The target is a PB1 domain-containing protein from Noctuidae.

Target sequence: MPTQLVNQDNHQNDVRVKTVYNGDVMITYINHNINFEEFTQEMVAICRFMPDQVFTMKWVDEEGDPCTISTQLELDEALRLYEINRDSELTVHGVGTAAPQDGAANFHPN

Starting nanobody, numbered sequentially along its chain: DVQLVESGGGLVQPGGSLRLSCAASESSLSSFAKAWYRQGPGEQRELVAVILYAGSTLYADSVKGRFTISRDNAKNMVYLLMSNLRPEDTAVYYCNRVEGEPWGQGTQVTVSS

Predicted complex (target, then binder):
């Protein structure tokens, strides 16, 4: 099917992620095969976590329950359920400790 | 993306422009967010710009509107276009994945009249 595969949409195989942190919401896309380290780097940038800040990430399942993403296995499960349920997006909440996190790493979405 | 090499720095007058380049040695398998950092004389290294996997960008307040981060996936390159440069932009600039190690040699940018 090469003639049907056009790079007009760089997101056709990607997962749409809605990241929520400190009242801010950002929509981004990740590769479905993303590993946990890569996923964490995306979330650190989006949520503006400081290098030494302790944080957790949680996604919200179909029933509204928060589920932790702290390992590759948990990330894989979140992505598997996203695909099986044909969700339009994966909602992820960044949960950090109450540190002065806006000082050194303060930056904004374009 | 295991090793990132910075280039393109130099001496420029205030108001001038430079484009920094960051070459990844290998690996189109990594989808890490990429970032530019800078460290001025006697200062701590600070985050300047980030480009995320799907192309969204984030900027420090001090450079927003003047600097543009971009990426060419076909060449495994990340760029920082710096415009309207000011003396306070003088620093060694580093490219890395977000919160990555180790750091490269960096590329010196000096803005002086």

All structures and outcomes here are computed rather than measured, so real binding may differ.

Trial 1 makes Leu52Ser+Tyr53Phe+Leu58Ile in the binder's CDR2, and the predicted binding call is a large loss. Beforehand, Leu52 rests on the target's helix at Glu42 and Ile46, Tyr53 hydrogen bonds to target Asp14, and Leu58 lies against target Met26, Ala45 and Phe107. The variant has no reliable pose, so its contacts are unknown. Serine gives up nonpolar surface and phenylalanine lacks the hydroxyl, but no single swap can be blamed. The starting sequence remains the working design.

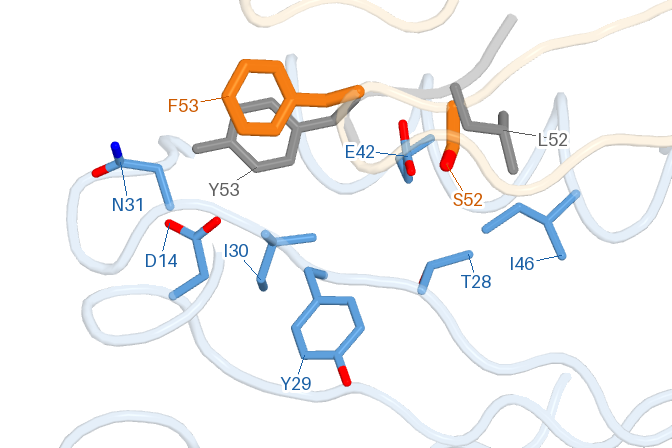
Tyr53Phe+Leu52Ser, with old side chains in gray, new ones in orange and target residues, including Asp14, Glu42 and Ile46, in blue. These views use one predicted model apiece and draw its polar contacts as dashes; only those that persist from model to model count as bonds in the text.

If Ser31Tyr+Leu52Tyr+Tyr59Leu is applied to the binder in trial 2, binding is expected to go down sharply. In the working design, Ser31 in CDR1 hydrogen bonds to target Glu38, Leu52 sits against the helix, and Tyr59 in CDR2 only grazes target Phe107. The variant cannot be placed with confidence. Two new aromatic rings may crowd the interface, and the set is dropped.

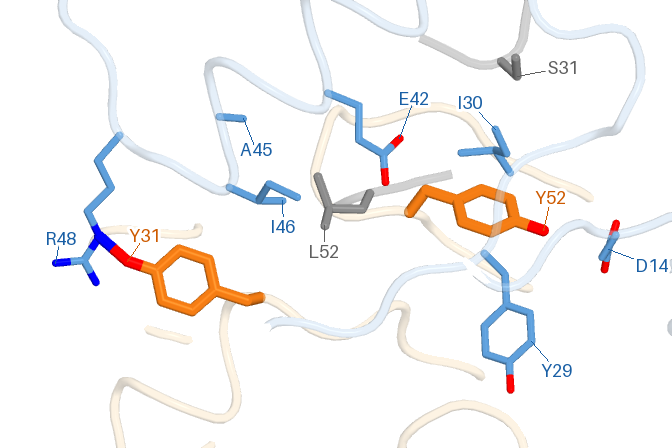
Leu52Tyr+Ser31Tyr, shown with target Tyr29, Glu42, Ala45 and Ile46.

What happens to predicted binding with Leu58Ile alone, in trial 3, is that it goes up. This CDR2 side chain keeps target Met26 and Ala45 and exchanges Phe107 for Ile46. Isoleucine branches closer to the backbone, which may fit this nonpolar patch between strand and helix better. The gain comes even though binder Lys64 now sits near the like charge of target Arg48. Ile58 enters the working design.

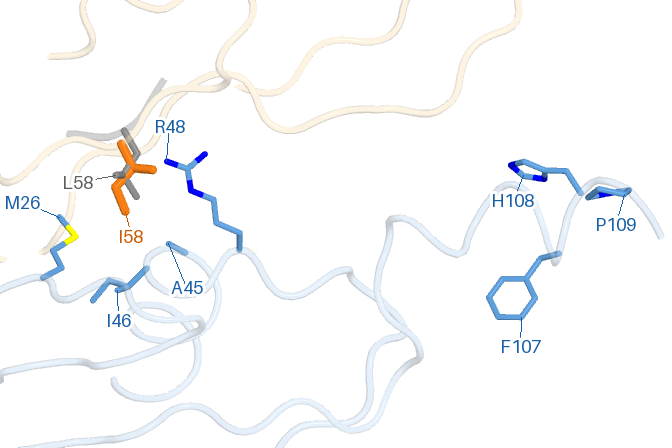
Leu58Ile among target Met26, Ala45, Ile46 and Phe107.

Trial 4 takes the set Phe32His+Leu52Ala+Tyr53Lys, which is predicted to underperform the working design by a wide margin. Phe32 in CDR1 normally leans on target Glu38 and Gln41, Leu52 on Glu42 and Ile46, and Tyr53 on Asp14, Ile30 and Asn31. No dependable pose emerges after the swaps. Each makes a side chain smaller or more polar, so lost packing is a plausible shared cause. None is kept.

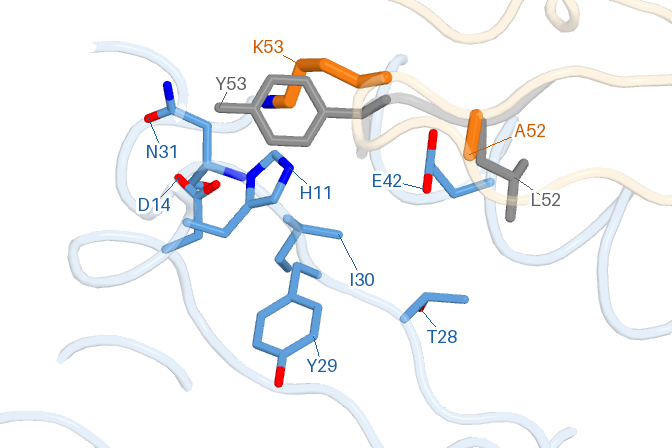
Tyr53Lys+Leu52Ala laid onto the earlier design's pose, with target Asp14, Tyr29, Asn31 and Glu42.

In trial 5, Glu99Asp makes the binder inferior to the working design in modelled binding. Glu99 in CDR3 lies against Val44 on the target's helix, whereas aspartate hardly reaches it. The charge is unchanged, so the shorter reach probably matters in this pose. Binder Tyr53 also loses its packing against target Asp14. The working design keeps Glu99.

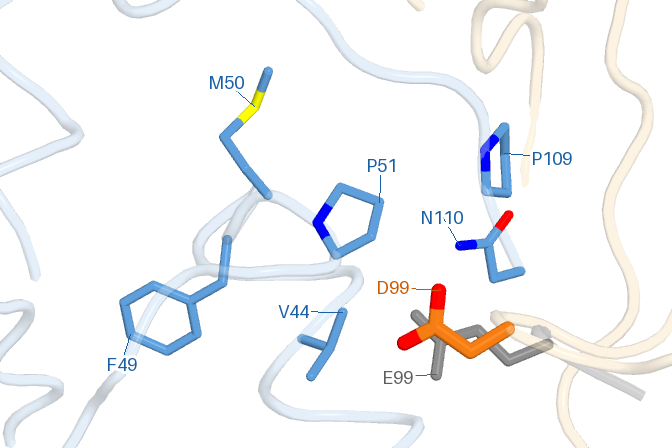
Glu99Asp with target Val44, Phe49, Met50 and Pro51.

The computed binding call for Ser31Tyr+Ile58Val+Glu99Asp, trial 6, is a heavy loss. Going in, Ser31 only brushes target Glu38, Ile58 covers target Met26, Ala45 and Ile46, and Glu99 meets target Val44. The variant's placement is uncertain. Valine may underfill the nonpolar patch, and Glu99Asp is unfavorable alone in this design, but the share of each swap is unknown. The set is discarded.

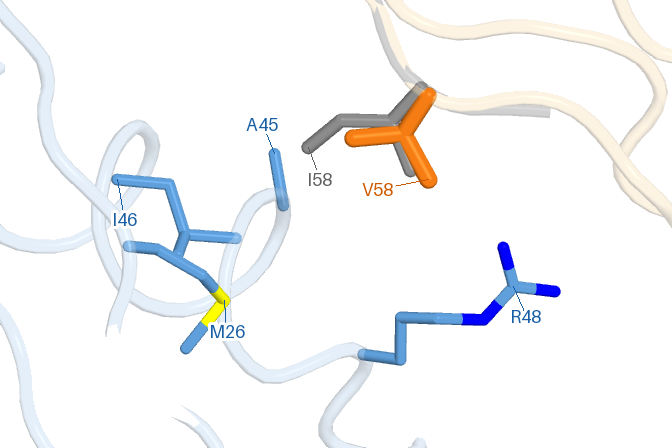
Ile58Val beside target Met26, Ala45, Ile46 and Arg48.

If the binder takes Ser31Arg+Ser56Glu+Gly100Ser, as in trial 7, binding is predicted to go up. Where Ser31 hardly meets the target, Arg31 forms a salt bridge with target Glu38, packs against Asn31 and hydrogen bonds to the backbone of Asn33. A long, positive side chain seems well suited to this acidic part of the helix.

In CDR2, Ser56 only skims target Met26 and Thr28, while Glu56 rests on Thr28 and hydrogen bonds to the strand's backbone at Tyr29, though it approaches the like charge of target Glu42. Position 100 in CDR3 makes no lasting contact before or after. Binder Val98 gains packing on target Ala45 and loses a backbone hydrogen bond to Gln41. The credit cannot be divided, and all three swaps join the working design.

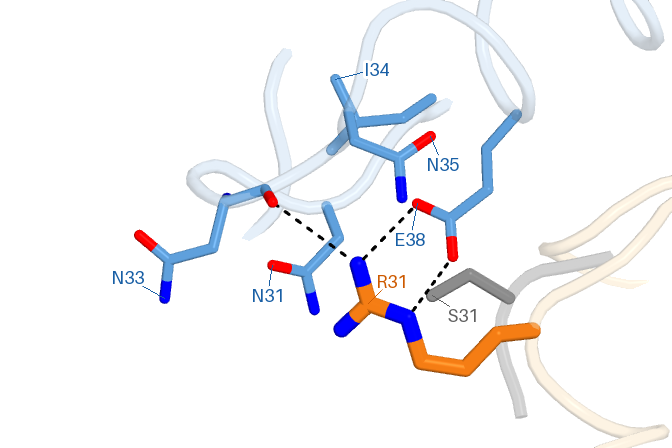
Ser31Arg with target Asn31, Asn33 and Glu38.

With Tyr53Asp+Ile58Ala+Tyr59Phe in trial 8, what happens to predicted binding is that it falls steeply. In the working design, Tyr53 hydrogen bonds to target Asp14 and Asn31, Ile58 fills the nonpolar patch, and Tyr59 makes a backbone hydrogen bond to target Arg48. The variant finds no convincing pose. Aspartate may be repelled by target Asp14 and Glu42, and alanine would leave much of the patch uncovered. The swaps are left behind.

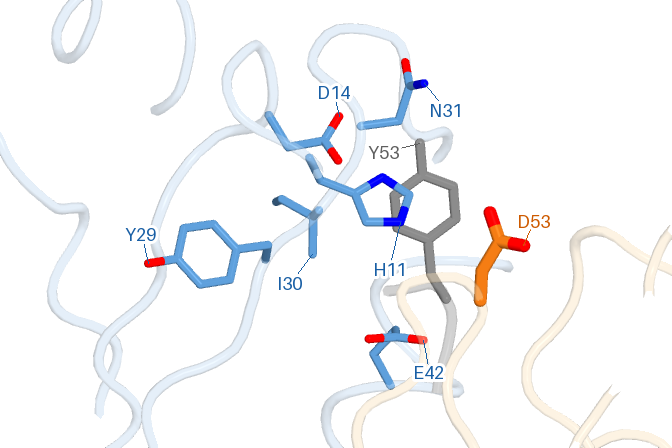
Tyr53Asp laid onto the earlier design's pose, with target Asp14, Asn31 and Glu42.

Trial 9, the set Phe32Leu+Glu56Arg+Val98Leu, is computed to underperform the working design badly. It alters the ring lying on target Glu38, the glutamate engaging target Thr28 and Tyr29, and the CDR3 valine seated on target Gln41, Val44 and Ala45. Arginine at 56 might be expected to suit nearby target Glu42, yet the variant has no trustworthy pose to show what goes amiss. The working design is unchanged.

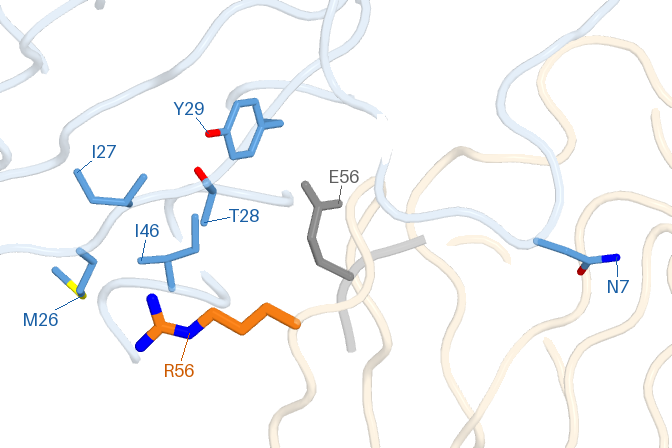
Glu56Arg with target Met26, Thr28, Tyr29 and Ile46.

In terms of predicted binding, Phe32Lys+Gly55Gln+Ile58Trp in trial 10 leaves the binder far inferior to the working design. Phe32 and Ile58 both pack against the target beforehand, while Gly55 in CDR2 has no steady partner. The new contacts cannot be read with confidence. Tryptophan may be too large for the patch around target Met26 and Ile46, and replacing glycine could strain the loop. Nothing carries forward.

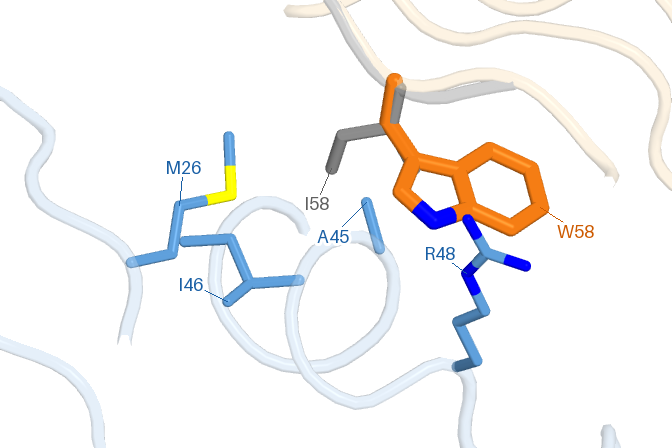
Ile58Trp laid onto the earlier design's pose, with target Met26, Ala45 and Ile46.

For Tyr53Ala in trial 11, the predicted binding call is essentially no change. Alanine gives up the hydrogen bonds to target Asp14 and Asn31 and all the ring's packing, but keeps the backbone hydrogen bond to target Glu42. Binder Glu56 also no longer sits close to that residue's negative charge. Either the ring contributes little, or this relief offsets its loss. The working design retains Tyr53.

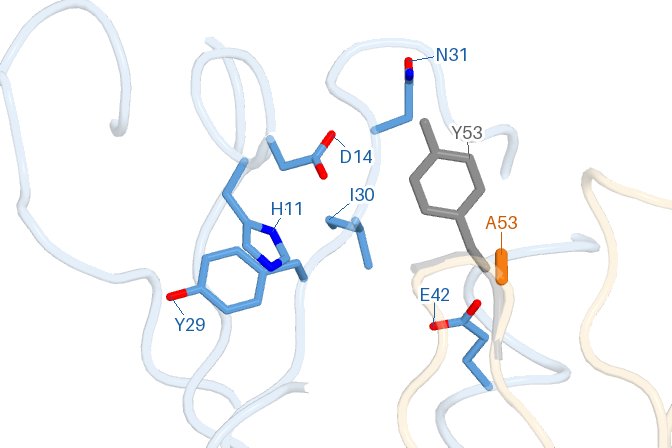
Tyr53Ala with target Asp14, Ile30, Asn31 and Glu42.

If Ala54His is applied in trial 12, binding is expected to drop a long way. Ala54 in CDR2 sets its methyl group against Tyr29 on the target's strand, and with histidine the binder has no well-defined pose. This swap comes alone, so the loss belongs to it, most likely because the site lacks room for a polar ring. Ala54 stays.

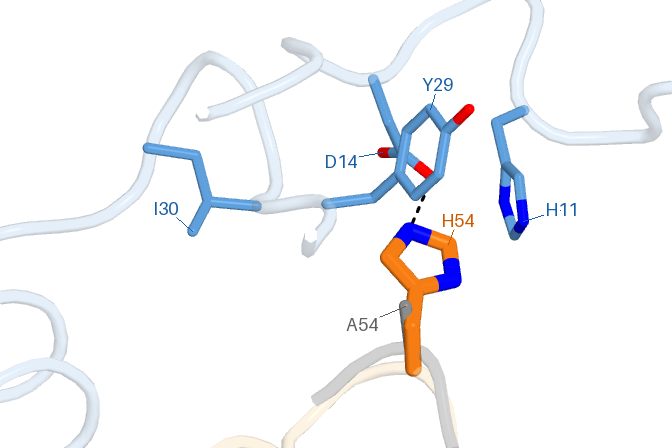
Ala54His with target His11, Asp14, Tyr29 and Ile30.

What happens to modelled binding with Phe32Trp+Ala33Phe+Val50Asp, trial 13, is that it plunges. Before the swaps, Phe32 rests on target Glu38, its CDR1 neighbor Ala33 lightly touches target Gln41 and Glu42, and Val50 in CDR2 meets target Ala45. The variant cannot be reliably positioned. Larger rings could crowd the helix, and aspartate would bring a charge into a nonpolar contact. The set is not adopted.

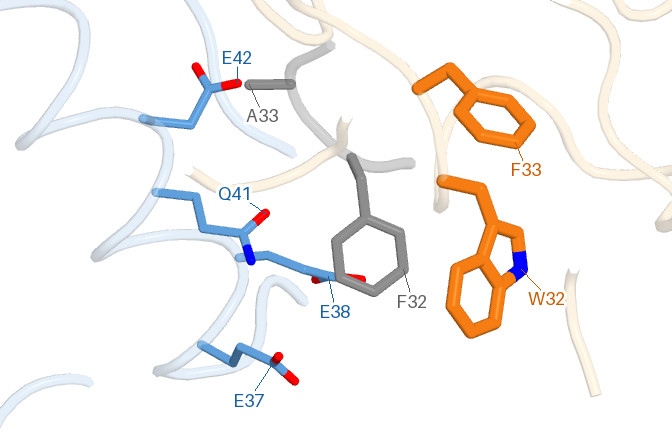
Phe32Trp+Ala33Phe laid onto the earlier design's pose, with target Glu37, Glu38, Gln41 and Glu42.

The set in trial 14, Ala33Asn+Ile58Tyr+Arg97Lys, is predicted to fall far short of the working design. It enlarges Ala33 beside the target's helix, puts a ring on the patch that Ile58 covers, and replaces the CDR3 arginine that forms a salt bridge with target Glu37. No firm pose results. Crowding is a possible cause, as is lysine's shorter reach, and the set is dropped.

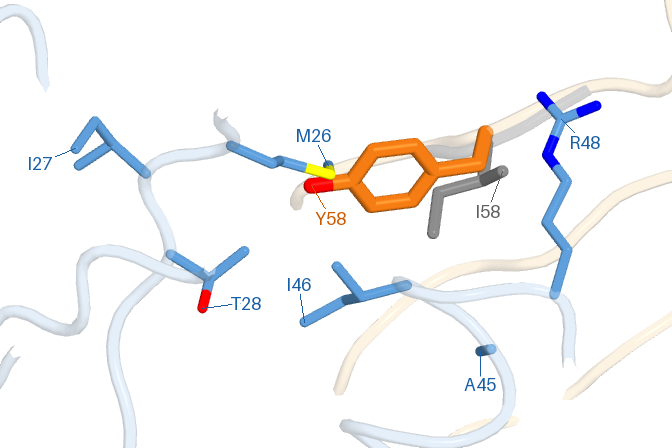
Ile58Tyr laid onto the earlier design's pose, with target Met26, Thr28, Ala45 and Ile46.

In trial 15, Leu29Phe+Tyr53Ala+Glu99Asp makes the binder far superior to the working design in predicted binding. Position 29 in CDR1 has no steady target contact with either side chain. Ala53 sheds the ring's contacts but keeps the backbone hydrogen bond to target Glu42. Glu99 by now rests on target Pro51 rather than Val44, and Asp99 does the same. The pose shifts, binder Arg97 gains packing on target Gln41, and binder Glu56 is no longer close to target Glu42.

These contacts do not fully explain so large a gain. Alone, Tyr53Ala is neutral and Glu99Asp is unfavorable in an earlier design, so Phe29 may reshape its loop or the swaps may act together. All three enter the working design.

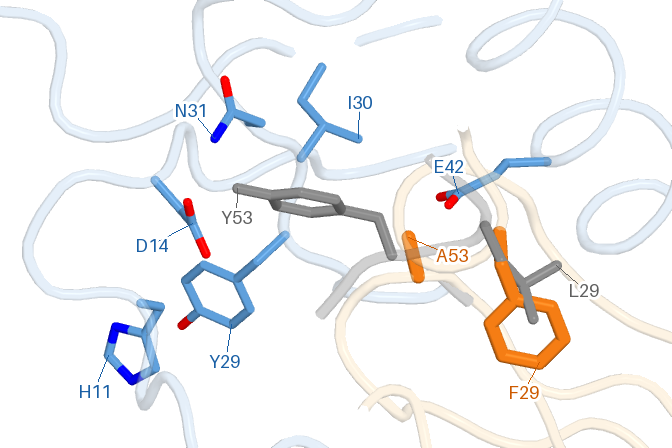
Tyr53Ala+Leu29Phe, shown with target Asp14, Tyr29, Asn31 and Glu42.

The computed binding call for Arg97Ser in trial 16 is a large loss. Arg97 pairs with target Glu37 and lies along Gln41, whereas serine loses the salt bridge and only grazes Gln41. This suggests that the arginine's charge and length anchor CDR3 on the helix. Arg97 stays.

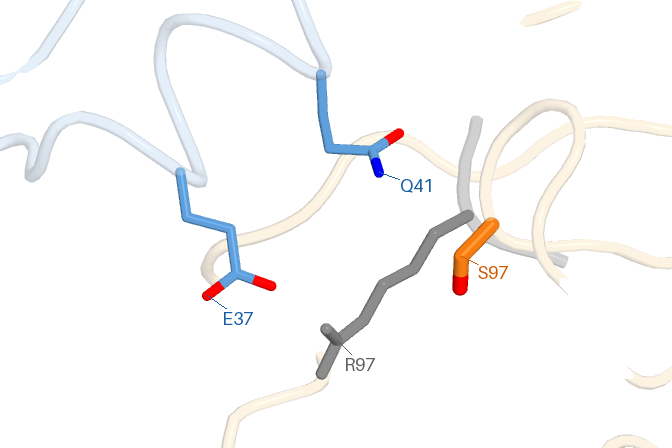
Arg97Ser with target Glu37 and Gln41.

The best design overall comes from trial 15 and carries Leu29Phe+Ser31Arg+Tyr53Ala+Ser56Glu+Leu58Ile+Glu99Asp+Gly100Ser. Its interface is modelled with confidence, and it is predicted to bind far better than the start.

Final sequence: DVQLVESGGGLVQPGGSLRLSCAASESSFSRFAKAWYRQGPGEQRELVAVILAAGETIYADSVKGRFTISRDNAKNMVYLLMSNLRPEDTAVYYCNRVDSEPWGQGTQVTVSS

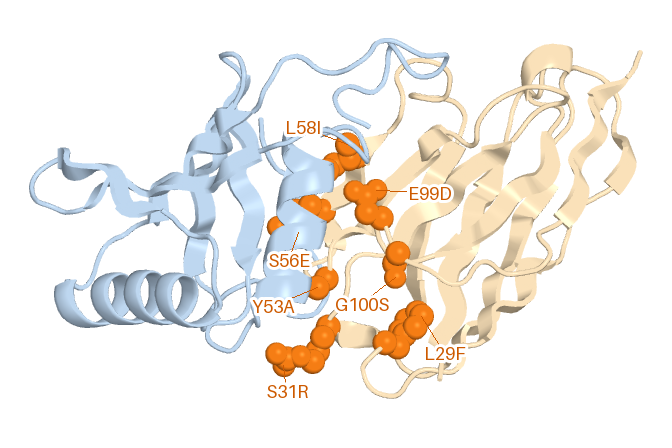
The whole final complex, with the target in pale blue, the binder in pale orange and side chains that differ from the start as orange spheres.

Against this target, the predictions favor a binder that meets the acidic end of the helix with long, positive side chains: Arg97 on target Glu37, which has support from a single swap, and Arg31 on target Glu38, which arrives as part of a set. At the nonpolar end they favor medium aliphatic residues, with isoleucine preferred to leucine at 58 on target Met26, Ala45 and Ile46, and binder Val50 and Leu52 alongside. Binder Phe32 and Val98 pack along the helix, while a small Ala54 and a hydrogen-bonding Glu56 meet the target's strand at Thr28 and Tyr29. On the target's loops, Pro51 contacts binder Asp99, and Asn106 and Phe107 contact the binder's framework. Position 53 can be as small as alanine, keeping its backbone hydrogen bond, and does best in combination with Phe29 and Asp99.

The clearest things to avoid, by these predictions, are trimming Arg97 to serine and enlarging Ala54 to histidine. Sets that replace Phe32 or Leu52, enlarge Ala33, put a charge at 50 or 53, or make 58 smaller or aromatic also fare poorly, though those swaps are never tested alone.